# Swaps in an antibody Fv against the ATHB-14 START domain

The target is the START domain region of the Arabidopsis transcription factor ATHB-14 (UniProt O04291). The site considered here spans a patch of β-sheet, a neighbouring helix and a proline-rich loop.

Target sequence: DANNPAGLLSIAEEALAEFLSKATGTAVDWVQMIGMKPGPDSIGIVAISRNCSGIAARACGLVSLEPMKVAEILKDRPSWLRDCRSVDTLSVIPAGNGGTIELIYTQMYAPTTLAAARDFWTLRYSTCLEDGSYVVCERSLTSATGGPTGPPSSNFVRAEMKPSGFLIRPCDGGGSILHIVDHVDLDAWSVPEVMRPLYESSKILAQKMTVAALRHVRQIAQETSGEVQ

Starting Fv: VH: QVQLVQSGAEVKKPGASVKVSCKGSGYTFTAYYMYWVRQAPGQGLEWIGYINPNSGATTYNQKFKDRATMTVDKSISTAYMELSRLRSDDTAVYYCTRSGSEYPHYMDVWGQGTLVTVSS VL: DIVMTQSPDSLAVSLGERATINCKSSQSVFYSRNNKNYLTWYQQKPGQPPKLLIYWASTRESGVPDRFSGSGSGTDFTLTISSLQAEDVAVYHCQQYYSLPFTFGQGTKLEIK

A model of the two together, with the target as the first chain:
């Protein structure tokens, strides 16, 4: 499968469709967080999941950079995600319409002294939609999805990213509306059972990634004296 | 063309239940949240709740939580709202309405309404 | 619950004149993290269900004439019809979707003078 670009494109397109359904549709049972007190609504999160595998969060924000620039910044995960230890892009495959498919190995720092650090083996698909929106979506490659086997997971617990990513829509008057969906399963089974409720309720991890991305893009826009507000 | 077609008018006695149906057509039924809203005669609109037709998950306005039940049958693209222990002040036109596809959402398509009259 | 209060309850405006409808929320419906006001306006003609006009306080729905405009922020919002036409006779409702439960204003009836 690593040598089959059509197979990888099929995985990428299915991930994109699922991601868009999460970002704009009903693929996840979202609980709206806007206006809830005392909710987790302090930093740009607009919804969190219920009744799904893993933990999902959705955020929406206005940023004062053009869509392609926002996508470029967010692809550099170590620059905005504090817990990201490393990102290795092992393969880059052009998709036929100007998009790209990347095979990525990511290592994260351990979230606590009680849990092993996690790693991810993922396919990331970047493309421009017909309405001018830019999308960067990503999902883990597993035996269930097909695709090439990733690096061995020595000293890490392999976690699963379900289709997640960024939908970046151009605004009238410049700038972008950034939609973020972050849907991960950190394999709570590797945590001692007495500690599992802390991890299973740790929507904080998904929220951290979502908040970090939004804050970083806003900060970059401010530092460049952005051409748009 | 996107349509929501609701069941016909109902007359009920106090204490009874009513179940209103709403059939969606012209779009992928499971891809959009479904909302229920009512309007008592000469009064404003009142939100009852919404359902995710893909999963069946519901969120209710607390005012209706113990009396309203929203369900879907996705095989026939139909949503239902049942209101139990009816009172005379439940007399209203009941609407189903679909969310928009963009987030944050607005209610972009409305059913024609179902008049429910509760009288002795 | 966020209470939405419209004013006036009814008004009559001559054809071609400007109509102004106000909506006030008991709490802010502005979300500073995305700079959006979570407020919609609906038009409800006699015997018909409501129809979406404006969302995010000021964004017109596709197909809505540009004589309709929305403005305001936070707690105070305005729907303006710049040149009233006969087909604009309706009840107009504001609605917040900032927090659950979603709530509507009581409606403003607009008639031709």
């Amino acid at each position: 499968d690593a040598n089959n670009p059509a197979g990888l494109l099929s995985i990428a397109e299915e991930a994109l469709a699922e991601f868009l359904s999460k970002a704009t549709g009903t693929a996840v049972d979202w609980v709206q967080m806007i206006g809830m007190k005392p909710g987790p609504d302090s930093i740009g999160i607009v919804a969190i999941s219920r009744n799904c595998s893993g933990i999902a969060a959705r955020a929406c924000g206005l940023v004062s950079l053009e869509p392609m620039k926002v996508a470029e910044i967010l692809k550099d995960r170590p620059s905005w995600l504090r817990d990201c230890r490393s990102v290795d892009t092992l393969s880059v495959i052009p998709a036929g319409n100007g998009g790209t498919i990347e095979l990525i190995y990511t290592q994260m720092y351990a979230p606590t002294t009680l849990a092993a650090a996690r790693d991810f083996w993922t396919l990331r698909y970047s493309t421009c939609l017909e309405d001018g929106s830019y999308v960067v979506c990503e999902r883990s490659l597993t035996s269930a999805t097909g695709g090439p086997t990733g690096p061995p997971s020595s000293n890490f617990v392999r976690a699963e990213m379900k289709p997640s990513g960024f939908l970046i829509r151009p605004c009238d008057g410049g700038g972008s509306i950034l939609h973020i969906v972050d849907h991960v399963d950190l394999d709570a089974w590797s945590v001692p059972e007495v500690m599992r409720p802390l991890y299973e309720s740790s929507k904080i991890l998904a929220q951290k990634m979502t908040v970090a991305a939004l804050r970083h893009v806003r900060q970059i826009a401010q530092e460049t004296s952005g051409e748009v507000q | 063309q996107v349509q929501l077609v609701q069941s016909g008018a109902e007359v009920k006695k106090p204490g009874a239940s009513v179940k209103v149906s709403c059939k969606g057509s012209g779009y992928t039924f499971t891809a959009y949240y479904m909302y229920w809203v009512r309007q008592a005669p000469g009064q404003g609109l009142e939100w009852i709740g919404y359902i995710n037709p893909n999963s069946g998950a519901t969120t209710y306005n607390q005012k209706f939580k113990d009396r309203a039940t929203m369900t879907v049958d996705k095989s026939i693209s139909t949503a239902y709202m049942e209101l139990s222990r009816l009172r005379s002040d439940d007399t209203a036109v009941y609407y189903c309405t679909r969310s928009g596809s963009e987030y944050p959402h607005y209610m972009d398509v409305w059913g024609q309404g179902t008049l429910v009259t509760v009288s002795s | 619950d966020i209470v939405m209060t419209q004013s006036p309850d009814s008004l009559a405006v001559s054809l071609g004149e400007r109509a102004t409808i106000n909506c006030k929320s008991s709490q802010s419906v502005f979300y500073s993290r995305n700079n959006k006001n979570y407020l919609t306006w609906y038009q409800q003609k006699p015997g018909q269900p409501p129809k979406l006009l404006i969302y995010w306080a000021s964004t017109r729905e596709s197909g809505v004439p540009d004589r309709f405009s929305g403005s305001g922020s936070g707690t105070d919002f305005t729907l303006t019809i710049s040149s009233l036409q006969a087909e604009d006779v309706a009840v107009y409702h504001c609605q917040q979707y900032y927090s659950l439960p979603f709530t509507f204003g009581q409606g403003t009836k607009l008639e031709i003078k």

Every structure and effect on binding here is a computed estimate, not a measurement. Residues are numbered sequentially along each chain, without an antibody numbering scheme. Binder residues are labelled VH or VL. Each design is built on and compared with the reference, the best design up to that point.

## Design 1: VL Arg33Tyr

Following VL Arg33Tyr, predicted affinity for the target increases greatly over the starting Fv.

The starting Fv has no reliable placement on the target. With the swap it settles, and VL Tyr33 in CDR-L1 rests against target Glu72 and Lys75. One inference is that a positive arginine is unwelcome beside that lysine, so removing the charge may matter as much as adding the ring. This design becomes the reference.

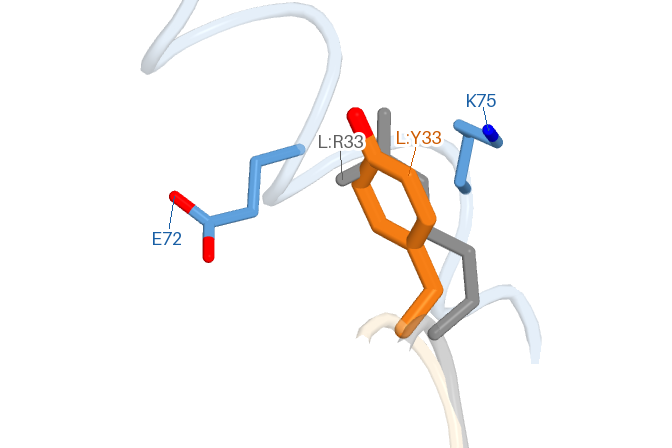
VL Arg33Tyr near target Glu72 and Lys75, with the old binder overlaid on the new pose, the old side chain gray, the new one orange and target residues blue. Here and below, any dashes link polar atoms that lie close in one sampled model; the text follows the consensus of the predictions, so the two can differ.

## Design 2: VH Ala31Asp

Note on VH Ala31Asp: modelled binding goes down sharply.

VH Ala31 in CDR-H1 grazes target Pro152 and Ser154. With aspartate, the Fv can no longer be placed reliably. The swap adds a charge at the rim of the interface, but there are no trustworthy new contacts to explain the loss. The reference stands.

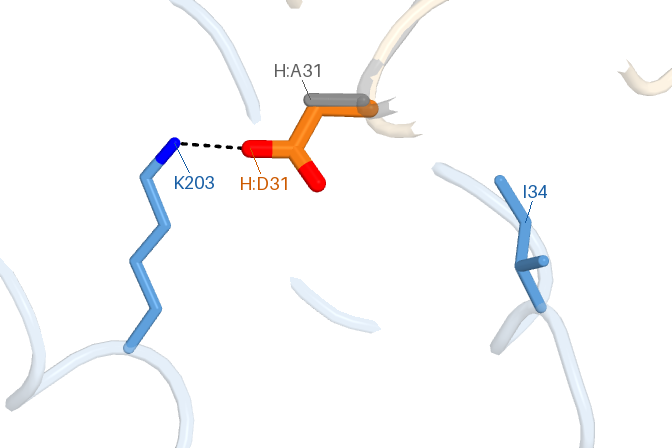
VH Ala31Asp with target Ile34 and Lys203, the old binder overlaid on the new pose.

## Design 3: VH His105Phe and VL Tyr33Ser

The binder with VH His105Phe and VL Tyr33Ser is predicted to underperform the reference by a wide margin.

In the reference, VH His105 in CDR-H3 lies against target Leu90, and VL Tyr33 against target Glu72 and Lys75. The swaps remove the histidine's hydrogen-bonding nitrogens and the tyrosine's ring, and no dependable pose remains. Neither can be blamed alone, and the pair is set aside.

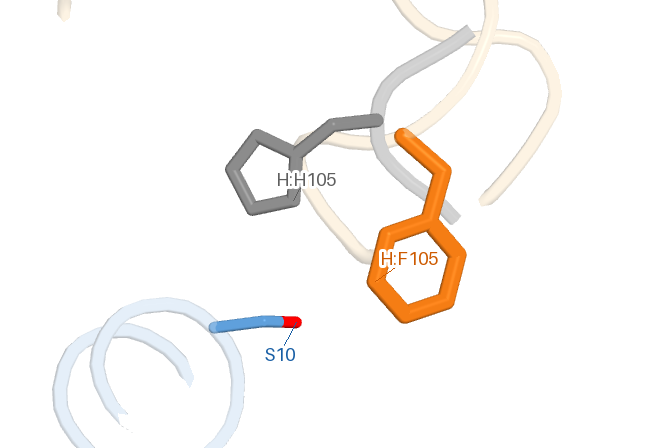
VH His105Phe with target Ser10, the old binder overlaid on the new pose.

## Design 4: VH Ala31Asp, Ala57Gly and Tyr103Lys

With VH Ala31Asp, Ala57Gly and Tyr103Lys applied, binding is expected to be enhanced.

VH Asp31 now hydrogen-bonds to target Ser154, a natural pairing of carboxylate and hydroxyl. VH Gly57 in CDR-H2 only skims target Thr149, where the alanine methyl sat closely. VH Lys103 in CDR-H3 gives up the tyrosine's packing with target Tyr105 and Pro151 and finds no lasting partner. Nearby, VH Tyr33 gains contact with target Pro152.

The aspartate fared badly alone, so its effect appears to depend on its companions, perhaps because they let the target loop sit differently. All three swaps enter the reference.

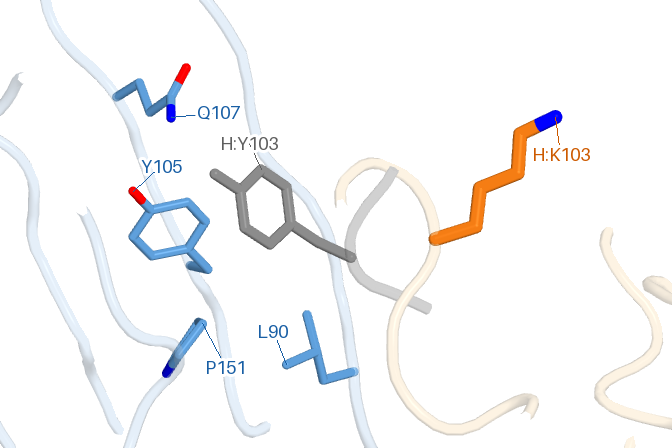
VH Tyr103Lys with target Leu90, Tyr105, Gln107 and Pro151.

## Design 5: VH Thr58Gln and VL Tyr31His

With VH Thr58Gln and VL Tyr31His, this Fv is modelled to bind far more loosely.

VH Thr58 in CDR-H2 only brushes target Thr149. VL Tyr31 in CDR-L1 does much more, hydrogen-bonding to target Lys75 and Glu102 while lying against Thr89, Val92 and Glu102. The new design has no settled pose. The likelier cause is that the shorter histidine cannot match tyrosine's reach, although that swap is not isolated. Neither is kept.

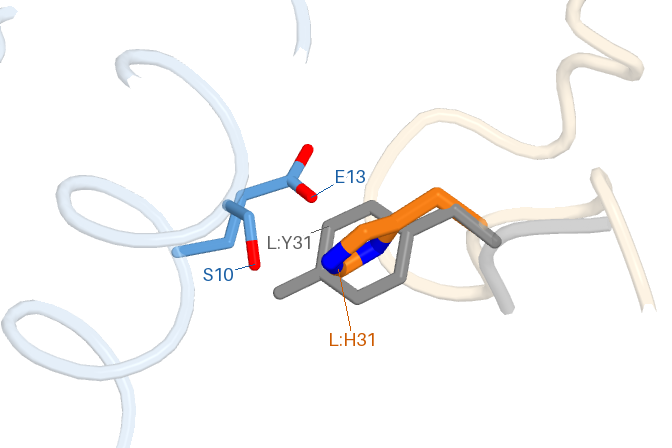
VL Tyr31His with target Ser10 and Glu13, the old binder overlaid on the new pose.

## Design 6: VH Thr97Ala, VL Tyr33Ser and VL Phe102Leu

When VH Thr97Ala, VL Tyr33Ser and VL Phe102Leu are introduced, computed binding is left essentially unchanged.

VH position 97, at the base of CDR-H3, has no regular target partner either way. VL Ser33 trades ring packing for a hydrogen bond to target Lys75, suggesting that a small polar residue can serve here. VL Leu102 in CDR-L3 loses a faint contact with target Ser91.

Elsewhere, VH Asn52 and Asn54 engage target Pro151 and Pro152, VH Tyr33 shifts its packing from target Thr149 to Leu90, and VL Ser99 loses its bond to target Val92. Gains and losses may cancel. Design 4 remains the reference.

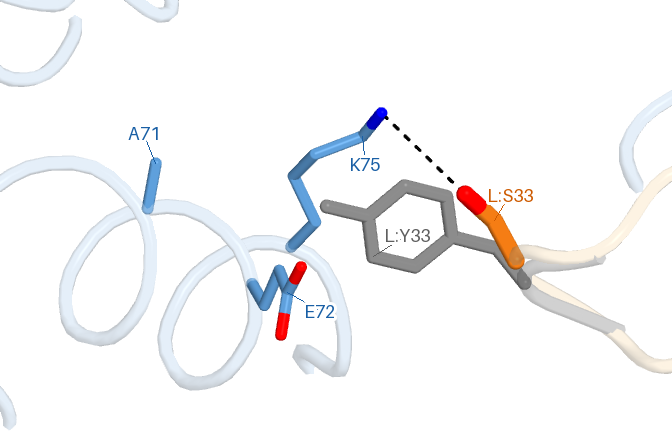
VL Tyr33Ser with target Ala71, Glu72 and Lys75.

## Design 7: VH Asn54Tyr, VH Pro104Ala and VL Ser99Asn

Following VH Asn54Tyr, VH Pro104Ala and VL Ser99Asn, predicted affinity is maintained.

VH Tyr54 in CDR-H2 covers target Pro152, Ser153 and Ser154, a stretch the asparagine hardly reached. VH Ala104 grazes target Leu90 as proline did, and VL Asn99 keeps serine's hydrogen bond to the target Val92 backbone. Among other shifts, VH Tyr33 loses packing with target Thr149 and Pro152, and VH Lys65 loses a salt bridge to target Asp1, which may offset the added coverage. Nothing carries forward.

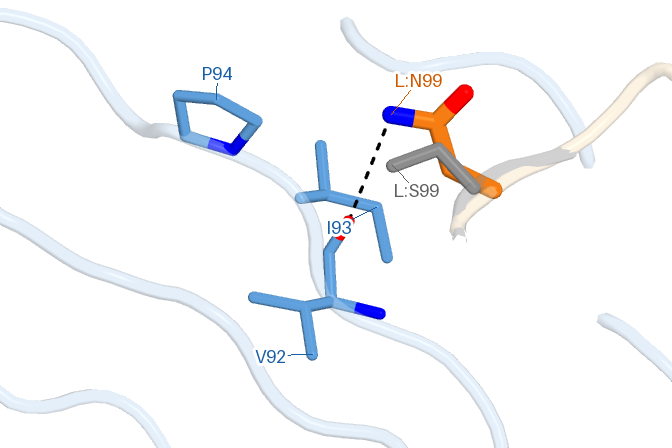
VL Ser99Asn with target Val92, Ile93 and Pro94.

## Design 8: VH Glu102Lys

Note on VH Glu102Lys: computed binding goes down slightly.

This CDR-H3 glutamate has no persistent target contact, while lysine just reaches target Tyr105, Gln107 and Pro151. Other contacts appear, including a salt bridge from VH Lys103 to target Asp88, so the contacts do not explain the dip. Glutamate stays.

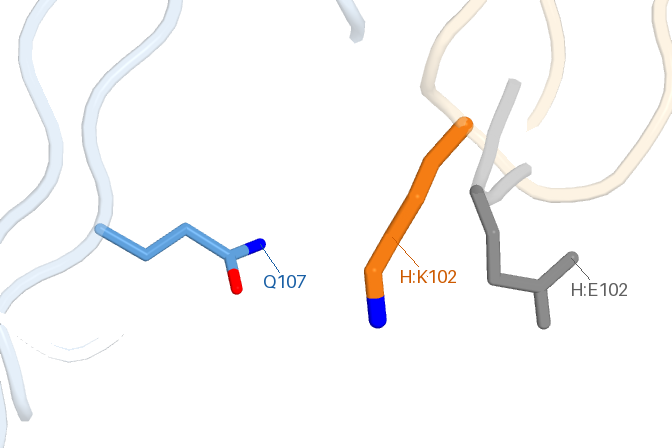
VH Glu102Lys with target Gln107, the old binder overlaid on the new pose.

## Design 9: VH Thr97Ala, VL Tyr33Ser and VL Ser99Asn

The binder with VH Thr97Ala, VL Tyr33Ser and VL Ser99Asn is predicted to outbind the reference slightly.

VH Ala97, like threonine, has no stable target contact. VL Ser33 gives up packing with target Glu72 and Lys75 and only brushes the lysine. VL Asn99 in CDR-L3 preserves the bond to the target Val92 backbone, since an amide can hydrogen-bond much as a hydroxyl does.

These contacts do not account for the small gain. The design differs from Design 6 at both VL 99 and VL 102, so no single swap earns the credit. All three join the reference.

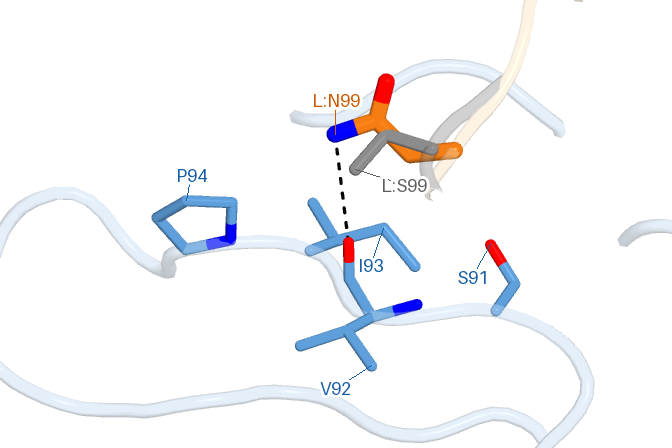
VL Ser99Asn with target Ser91, Val92, Ile93 and Pro94.

## Design 10: VL Phe30Leu and Phe102Leu

With VL Phe30Leu and Phe102Leu applied, binding is expected to be maintained.

Neither position, in CDR-L1 and CDR-L3 respectively, holds the target before or after, and leucine keeps both hydrophobic, which probably explains the tolerance. Target Leu90 exchanges its contact with VH His105 for one with VH Tyr33. The reference keeps its phenylalanines.

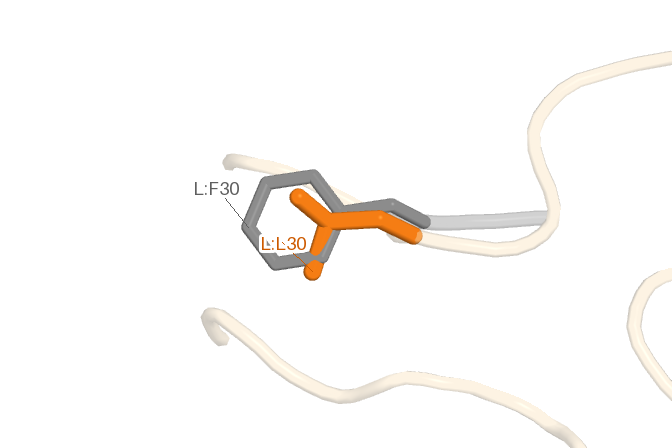
VL Phe30Leu, with no target residue near enough to draw.

## Design 11: VH Tyr32Leu

With VH Tyr32Leu, this Fv is modelled to bind about as tightly as the reference.

Either side chain at this CDR-H1 position makes only glancing contact with target Pro152, so the ring seems dispensable. VH Tyr33 and Asn52 gain hydrogen bonds to the target loop backbone, while VL Tyr31 loses its bond to target Lys75. The swap is not retained.

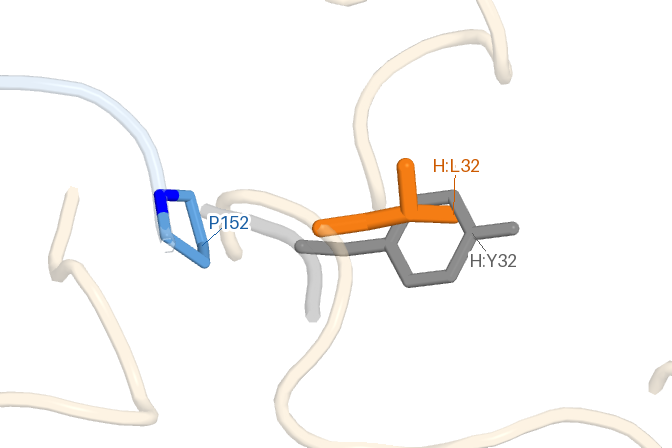
VH Tyr32Leu with target Pro152.

## Design 12: VH His105Trp

When VH His105Trp is introduced, predicted binding is left essentially unchanged.

Histidine leans on target Leu90. The larger tryptophan spreads over target Asp88, Thr89 and Leu90 and hydrogen-bonds to the backbone of the latter two, while VL Tyr31 loses its bond to target Lys75. A broader footprint need not mean a better design.

Histidine and tryptophan share a ring NH that phenylalanine lacks. This may bear on Design 3, particularly as VL Ser33 is tolerated in other backgrounds. Histidine stays.

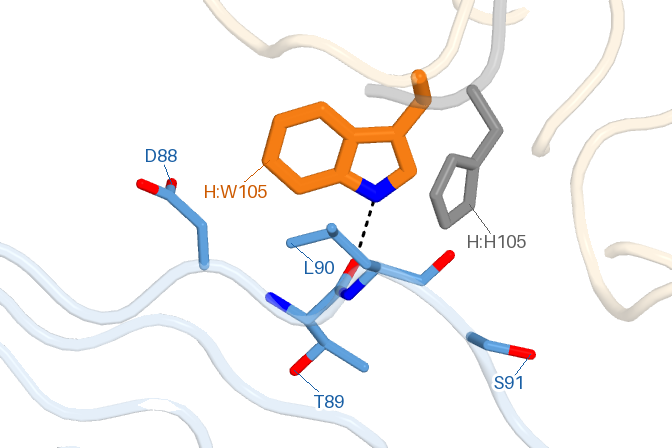
VH His105Trp with target Asp88, Thr89, Leu90 and Ser91.

## Design 13: VL Phe30Leu, Tyr98Trp and Phe102Leu

Following VL Phe30Leu, Tyr98Trp and Phe102Leu, computed affinity decreases.

The leucines again make no lasting target contact. VL Trp98 in CDR-L3 keeps tyrosine's main-chain bonds to target Ser91 and Val92, still rests on that valine, and adds a bond to its backbone. However, VL Asn99 loses its bond to target Val92, VL Tyr31 its bond to target Lys75, and VH His105 its packing with target Leu90.

The leucine pair was neutral in Design 10, which points to tryptophan in this background. Its bulk may disturb the surrounding fit. The swaps are dropped.

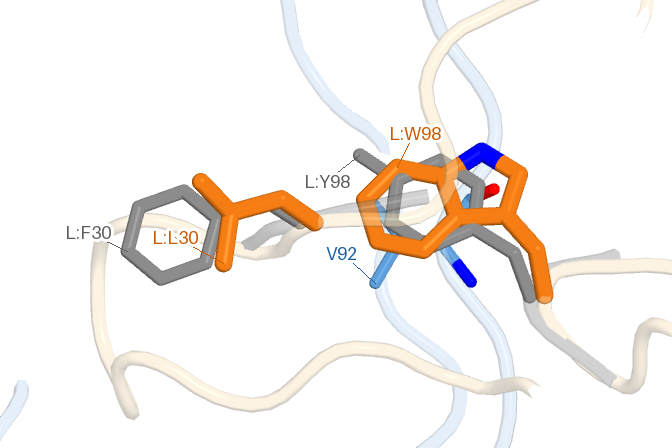
VL Tyr98Trp and Phe30Leu with target Val92.

## Design 14: VH Pro104Ser, VL Phe30Leu and VL Phe102Leu

Note on VH Pro104Ser, VL Phe30Leu and VL Phe102Leu: modelled binding stays put.

VH Ser104 in CDR-H3 skims target Leu90 as proline does, and the leucines remain unengaged. VH Tyr33 and Lys103 pick up contacts, while VL Tyr31 loses its bond to target Lys75. Together with Design 7, this suggests that proline's rigidity is not essential here. The reference is unchanged.

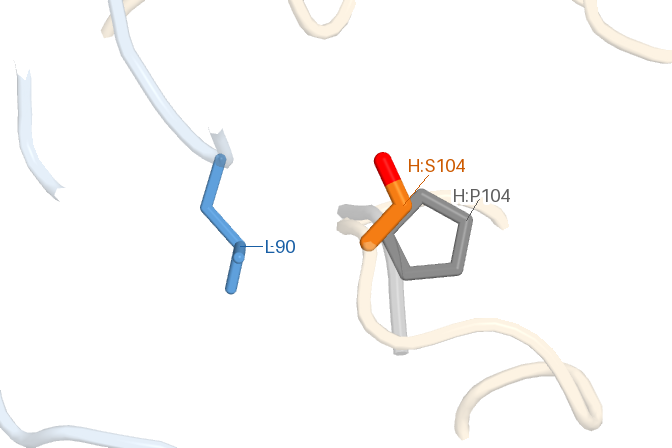
VH Pro104Ser with target Leu90.

## The resulting Fv

Design 9 is the best overall, with a confidently modelled interface and far better predicted binding than the start. It carries VH Ala31Asp, Ala57Gly, Thr97Ala and Tyr103Lys, with VL Arg33Ser and Ser99Asn.

Final Fv: VH: QVQLVQSGAEVKKPGASVKVSCKGSGYTFTDYYMYWVRQAPGQGLEWIGYINPNSGGTTYNQKFKDRATMTVDKSISTAYMELSRLRSDDTAVYYCARSGSEKPHYMDVWGQGTLVTVSS VL: DIVMTQSPDSLAVSLGERATINCKSSQSVFYSSNNKNYLTWYQQKPGQPPKLLIYWASTRESGVPDRFSGSGSGTDFTLTISSLQAEDVAVYHCQQYYNLPFTFGQGTKLEIK

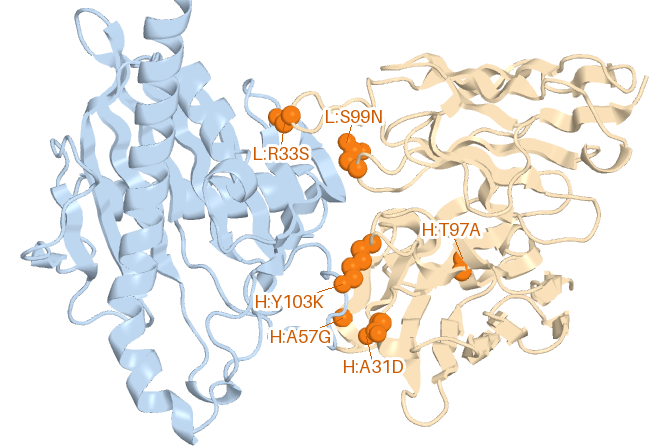
The whole final complex, with the target pale blue, the binder pale orange and side chains that differ from the start as orange spheres.

## What this target wants from a binder

Along the sheet and helix, the predictions favor side chains that both pack and hydrogen-bond. VL Tyr31 links target Lys75 and Glu102, VL Tyr38 holds target Thr89, and VL Tyr98 pairs backbone to backbone with target Val92. VL 99 suits asparagine or serine, and VL 33 a neutral hydroxyl-bearing residue. Over target Leu90, VH 105 accepts histidine or tryptophan.

At the proline-rich loop, they favor polar groups that reach the backbone and surfaces that cover the prolines. VH Tyr33, Tyr50, Asn52 and Thr59, with VL Leu100, provide these across target Pro148 to Pro152, although none is varied here. In the final model VH Asp31 bonds to target Ser154, while VH Lys103 lies on target Tyr105 and bonds to the target Pro152 backbone. That pair is supported only as a set with VH Gly57.

The predictions disfavor arginine at VL 33, VH Ala31Asp alone, tryptophan at VL 98 and, mildly, lysine at VH 102. Histidine at VL 31 and phenylalanine at VH 105 are suspect, though neither is tested alone. Enlarging a side chain at VH 54 or VH 105 adds contacts without a predicted gain in these designs.